Mutating a minibinder against an efflux adaptor subunit

The target is the efflux RND transporter periplasmic adaptor subunit from Prosthecochloris, or possibly one domain of it.

Target sequence: MNYHILSLLVLFSLSLASCSSDTQSPRSTVSGDVTALPRDAFSVVELSGPTAAGSGAVTVPEDAVFSYAELQGVQVLAPDSILSIRWVRIGQRLPDGRREVQSGLDAGETVLASPQLSLKDGTIITVKQ

Starting minibinder sequence: QNFRYKYYIYQIKKAAKKIREKFKEEKDLWLAKHTEEYLVYLEKKVKREGSVSEDELELLEKILKALEKVLAQN

Folding the sequences together gives this model.
């Protein structure tokens, strides 16, 4: 009747393997490793219209920009779906509610439409649907 | 090459290293970490374009000043 002790030892061994997993292991054990967001959480970096001062100005939604220590930044989704913070220099506000980005972003990049700074850098982002 | 660009890159990397040496908590290391990641992006862009813009130099100056403020904390 003490074979539940043997089952406990097997589970204990698996627990140790699971403990090692929190360094390199399944995402379900570490919060923020993989996060699903709805499609409207993302915005594509777009070129401004022909009125942009200086060539190459791109735009993001104003709400995508956060401030930290007098810097401004956005959260960029890399092509491998990994989230990271990018420092930017913000320019003029446009009539459609977008801001010109003078430095830090390229057209075609994807950013979060609003900051979610509780998400850690390195989080893998999936689209909810 | 642009002397201002090289100056800011050197000073930013130096300040970020000093921050990692001085502080241990994530709240104090946060700016240095994300600035190092930003520099990876910027270096690729400058290599691709062959130059650095005034807007990029102004951003680097702001970043350096922000790092210096963190480093000045107790």
């Amino acid at each position: 009747m003490n074979y539940h002790i043997l089952s406990l030892l097997v589970l204990f061994s698996l627990s140790l393997a699971s403990c090692s997993s929190d360094t390199q292991s399944p995402r379900s054990t570490v919060s923020g490793d993989v996060t699903a967001l709805p499609r409207d959480a993302f915005s594509v970096v777009e070129l401004s219209g022909p009125t942009a001062a200086g060539s190459g100005a791109v735009t993001v939604p104003e709400d995508a920009v956060f401030s930290y220590a007098e810097l401004q930044g956005v959260q960029v989704l890399a092509p491998d779906s990994i989230l990271s913070i990018r420092w930017v220099r913000i320019g003029q506000r446009l009539p459609d509610g977008r801001r010109e980005v003078q430095s830090g972003l390229d057209a075609g990049e994807t950013v979060l439409a609003s900051p979610q700074l509780s998400l850690k850098d390195g989080t893998i982002i999936t689209v909810k649907q | 090459q642009n002397f201002r660009y090289k100056y800011y890159i050197y000073q930013i990397k130096k300040a970020a290293k000093k921050i990692r040496e001085k502080f241990k908590e994530e709240k104090d290391l946060w700016l240095a970490k994300h600035t190092e990641e930003y520099l990876v992006y910027l270096e690729k862009k400058v290599k691709r374009e062959g130059s650095v813009s005034e807007d990029e130099l102004e951003l680097l100056e702001k970043i350096l000043k922000a790092l210096e403020k963190v480093l000045a904390q107790n």

All the structures and binding outcomes here are computed predictions, and none has been measured.

We begin with Leu31Glu and Tyr41Leu in the binder's second helix. Leu31 rests on the target's Tyr68 and Trp87, while Tyr41 lies against target Arg86, Gly104 and Asp106, hydrogen bonding to the aspartate. The result is a far poorer predicted binder, with no reliable placement on the target. A charge beside aromatic rings could be costly, as could losing the tyrosine's hydroxyl.

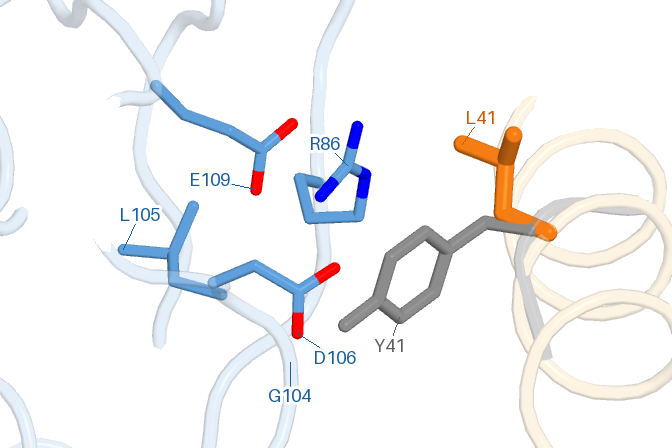
Tyr41Leu, overlaid on the earlier pose near target Arg86, Gly104 and Asp106, with the old side chain gray, the new one orange and target residues blue. Here and below, any dashes link polar atoms that lie close in one sampled model; a bond that most other predictions lack is treated as absent in the text.

Returning to the start, we try Trp30Ala and, in the third helix, Asp55Gly. Trp30 covers the target's Phe66, Tyr68, Ile85 and Trp87; Asp55 forms a salt bridge with target Arg89 and touches Gln102. Together the mutations are expected to hurt. Both small replacements only graze the target, and new contacts elsewhere apparently fail to compensate.

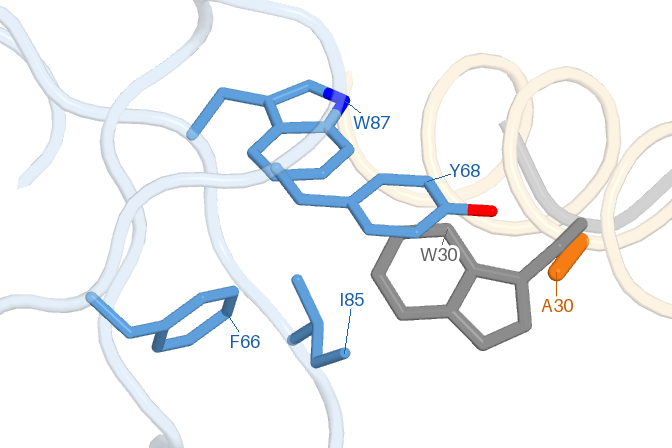
Trp30Ala beside target Phe66, Tyr68, Ile85 and Trp87.

Next, Trp30Tyr changes the ring on that same patch, and Ile63Tyr replaces a third-helix residue nestled against target Leu71 and Trp87. This design is a much poorer predicted binder and finds no convincing pose. Tyrosine may be too bulky at 63, though either mutation could be responsible.

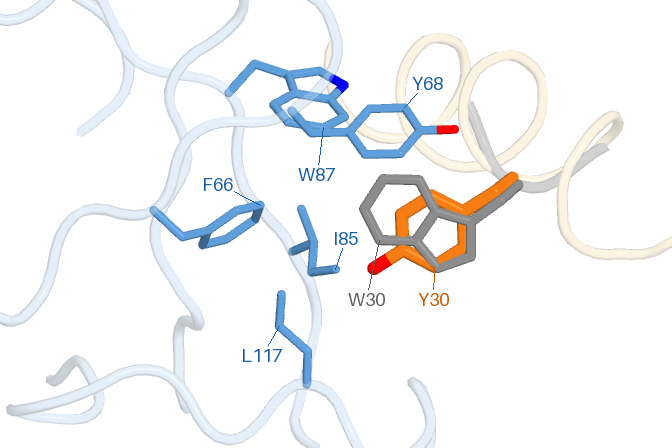
Trp30Tyr, overlaid on the earlier pose near target Phe66, Tyr68, Ile85 and Trp87.

Now take Tyr41Lys with Asp55Asn, changing the partners of target Asp106 and Arg89. We expect these to hurt badly. Lys41 brings a positive charge close to target Arg86, and the binder's Arg48 loses its salt bridge to Asp106. Asn55 hydrogen bonds to the backbone of target Gln102 but cannot pair charges with Arg89. Poorer electrostatics is a plausible explanation.

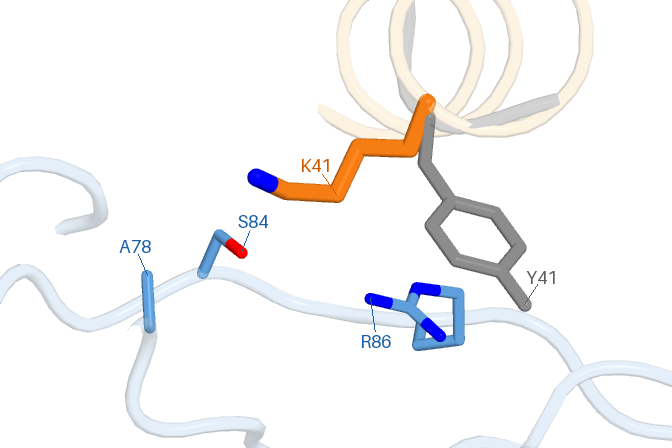
Tyr41Lys near target Ser84 and Arg86, with the old binder overlaid on the new pose.

Lys62Gly removes a third-helix side chain that only brushes target Leu71, and Ile63Tyr again alters its neighbor against Leu71 and Trp87. The design is a far poorer predicted binder, without a dependable pose. Suspicion of Tyr63 grows, although glycine can also weaken a helix.

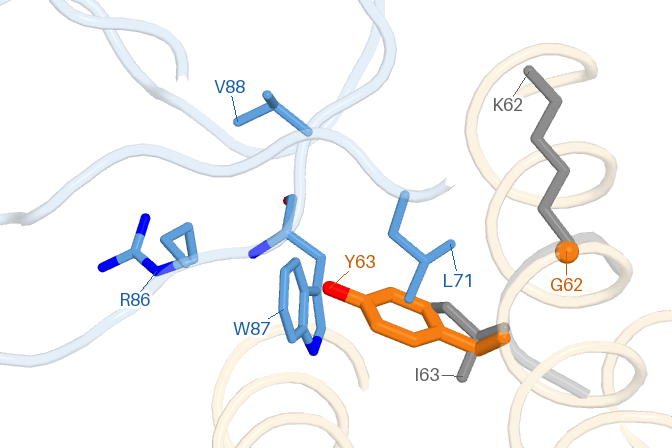
Ile63Tyr and Lys62Gly, overlaid on the earlier pose near target Leu71 and Trp87.

Consider Glu56Gln and Lys62Glu, both in the third helix, where the old residues just reach target Ser103 and Leu71, respectively. This pair is expected to help, and we carry both forward in the best design so far. Gln56 stays marginal, but Glu62 forms a salt bridge with target Arg89, and the binder's Lys45 gains one with Asp106. Better charge matching is the likely reason, though neither mutation is tested alone.

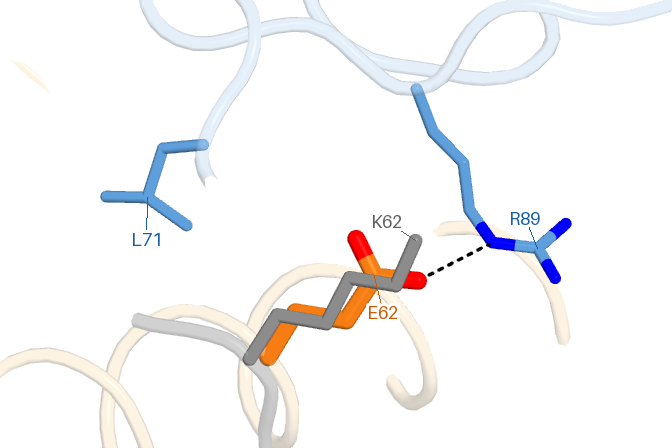
Lys62Glu beside target Leu71 and Arg89.

On that background come Lys33Ile and Leu59Tyr. Lys33, in the second helix, pairs with target Asp121; Leu59, in the third, sits against target Val88, Arg89 and Ser103. Predicted binding is about the same, so neither is kept. Tyr59 reaches target Trp87 and hydrogen bonds to the backbone of Val88, but Ile33 loses touch and the binder's Asp55 gives up its salt bridge. Gains and losses may cancel.

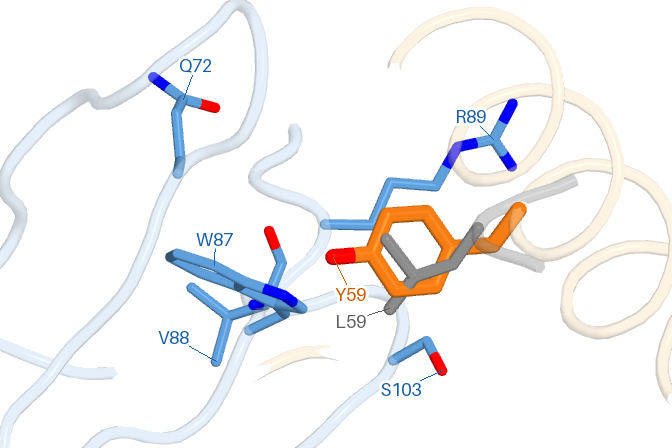
Leu59Tyr among target Trp87, Val88, Arg89 and Ser103.

What about Lys27Gly and Glu37Ala in the second helix? Lys27 hydrogen bonds through its backbone to target Tyr68, and Glu37 sits near the like-charged target Asp121. The prediction hardly moves, and we keep the best design so far. Glycine preserves the backbone bond, while Ala37 makes no lasting contact. Merely removing that repulsion seems to buy little.

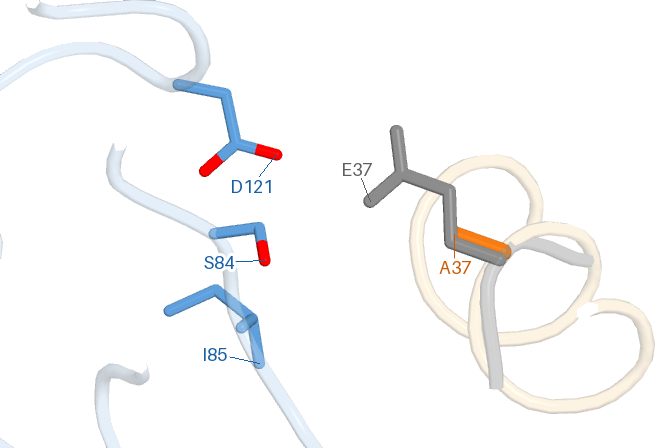
Glu37Ala near target Ile85 and Asp121.

Gln56Arg and Glu62Val revisit the light touch on target Ser103 and the salt bridge to target Arg89. They give a poorer predicted binder. Arg56 remains peripheral, Val62 only skims the surface, and the binder's Asp55 and Arg48 lose their salt bridges too. This fits a preference for negative charge around Arg89.

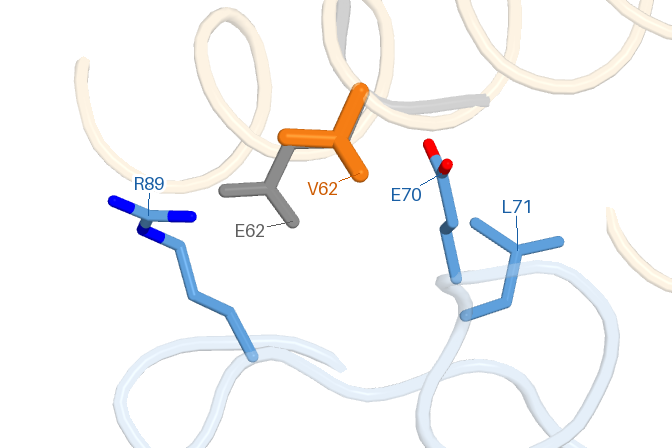
Glu62Val near target Glu70, Leu71 and Arg89, with the old binder overlaid on the new pose.

We turn to Tyr41Glu and Lys69Trp. Tyr41 here hydrogen bonds to target Asp106 and the backbone of Gly104; Lys69, in the third helix, pairs with target Glu70. These mutations are expected to hurt severely. The pose shifts, Glu41 has no steady partner, and Trp69 leans on target Ala69 instead. Probably neither glutamate nor the earlier leucine and lysine can replace the tyrosine's combination of ring and hydroxyl.

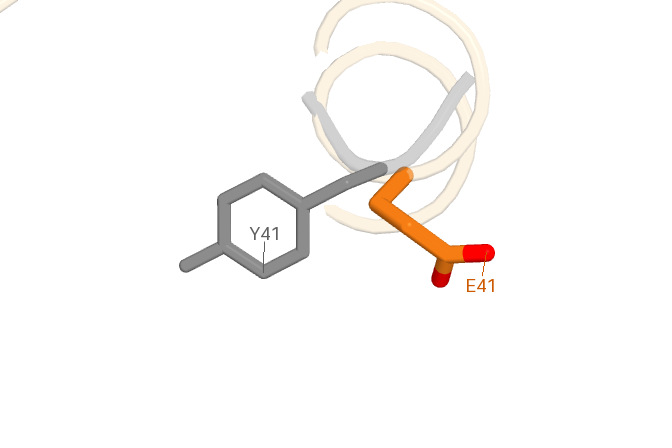
Tyr41Glu, with the old binder overlaid on the new pose and no target residue close enough to draw.

Next are Trp30Asn, on the target's aromatic patch around Tyr68, and Glu37Lys, facing target Asp121. This is a better predicted binder and becomes the best design so far, with both mutations retained. Asn30 only grazes Tyr68, but Lys37 turns a repulsion into a salt bridge, and the binder's Leu31 gains contact with target Ala69. The new charge pair may account for the gain. For all its contacts, the tryptophan is dispensable here.

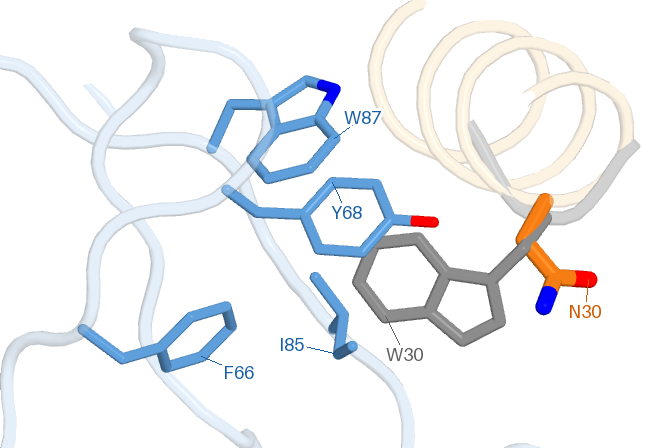
Trp30Asn beside target Phe66, Tyr68, Ile85 and Trp87.

From there we try His34Leu and Tyr38Asn, midway along the second helix. His34 touches target Ile85 and Trp87 and hydrogen bonds to Asp121; Tyr38 lies on target Arg86 and Trp87. Predicted binding is essentially unchanged, and neither mutation stays. Leu34 keeps the packing without the hydrogen bond, while Asn38 bonds to the target backbone at Ile85 and Trp87, perhaps an even trade.

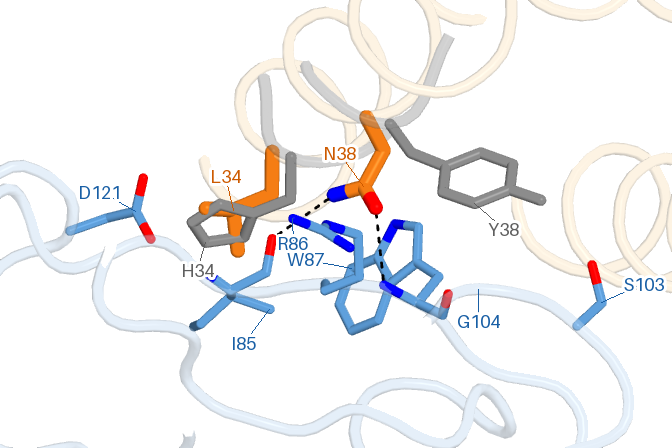
His34Leu and Tyr38Asn near target Ile85, Arg86, Trp87 and Asp121.

Gln56Glu restores the original residue near target Ser103, and Ile63Lys changes the contact with target Leu71 and Trp87. We get a far poorer predicted binder with no trustworthy pose. Since the starting design docks with Glu56, the likelier cause is lysine's charge in a hydrophobic site.

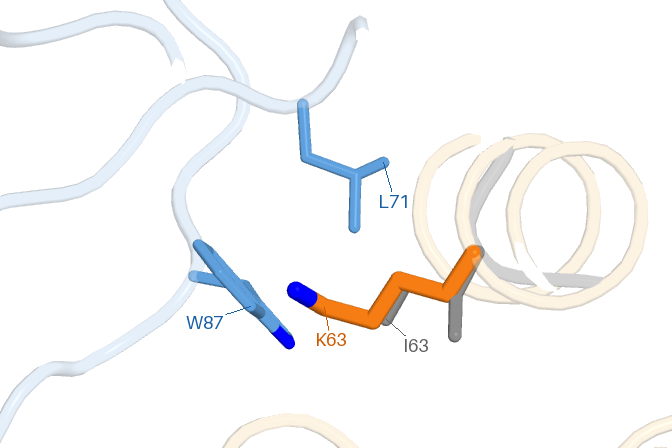
Ile63Lys, overlaid on the earlier pose beside target Leu71 and Trp87.

Now Lys27Arg, at the backbone bond to target Tyr68, accompanies Asp55Gly, at the contact with target Arg89 and Gln102. The expected effect is neutral, and both are set aside. Arg27 keeps the bond, while Gly55 has only faint contacts. Asp55 may be expendable because the binder's Glu58 and Glu62 also serve Arg89.

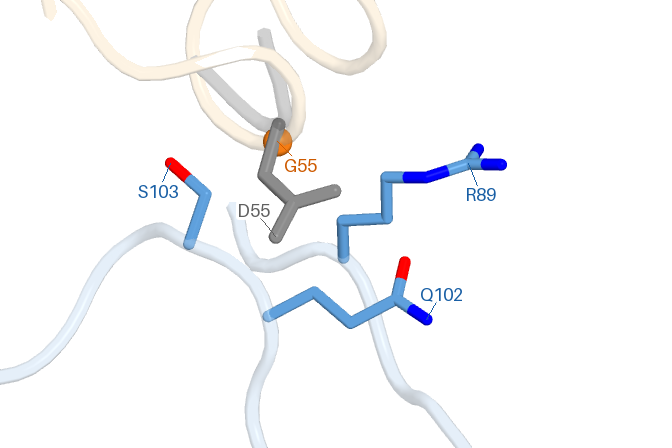
Asp55Gly near target Arg89, Gln102 and Ser103.

Lys27Arg appears again with Lys22Glu, which changes a first-helix residue that has no regular target contact. The design is neither a better nor a poorer predicted binder, and is not adopted. Glu22 stays out of contact, and Arg27 adds packing against target Tyr68 to no evident benefit. The backbone seems to be what counts at 27.

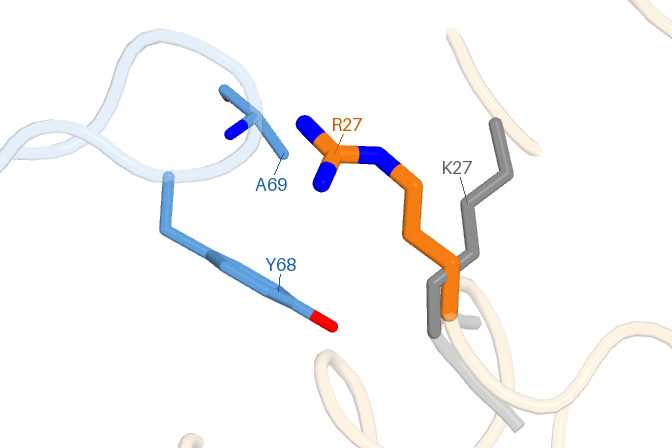
Lys27Arg beside target Tyr68 and Ala69.

Leu59Trp enlarges the residue against target Val88, Arg89 and Ser103, while Lys69Pro replaces the partner of target Glu70. The combination is expected to hurt. Trp59 extends to target Leu71 and Trp87, but the binder's Ile63 loses both those contacts, and Pro69 makes none that last. The tryptophan may crowd out the isoleucine, and proline may disturb the helix.

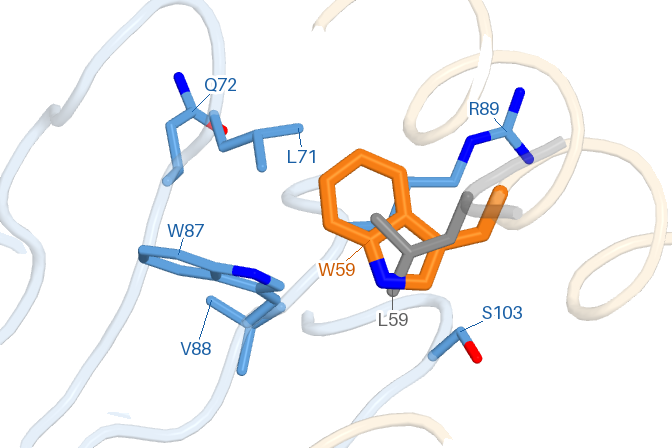
Leu59Trp among target Leu71, Trp87, Val88, Arg89 and Ser103.

The best design overall therefore carries Trp30Asn, Glu37Lys, Glu56Gln and Lys62Glu. It is a far better predicted binder than the start, with a confidently modelled interface.

Final sequence: QNFRYKYYIYQIKKAAKKIREKFKEEKDLNLAKHTEKYLVYLEKKVKREGSVSEDQLELLEEILKALEKVLAQN

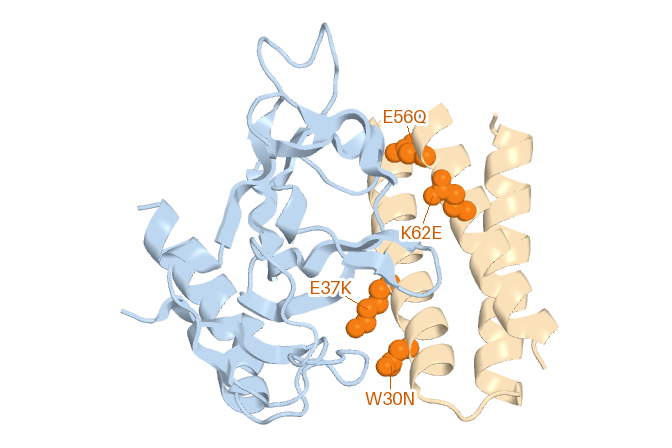
The final complex, with the target pale blue, the binder pale orange and the side chains that differ from the start as orange spheres.

So what does this target want? The predictions favor a hydrophobic core around its Trp87, Leu71 and Tyr68, supplied by the binder's Leu31 and Ile63 with Leu59 alongside, and a tyrosine at binder position 41 spanning target Arg86, Gly104 and Asp106. Around that core they favor complementary charges: acids at binder positions 58 and 62 for target Arg89, and lysines at 37, 45 and 69 for target Asp121, Asp106 and Glu70. Binder positions 27, 30, 34, 38 and 55 accept change in at least some combinations.

Because the mutations come in pairs, individual blame remains an inference. Still, the predictions argue against charge at binder positions 31 or 63, a large ring at 63, giving up Tyr41, and tryptophan at 59 together with proline at 69.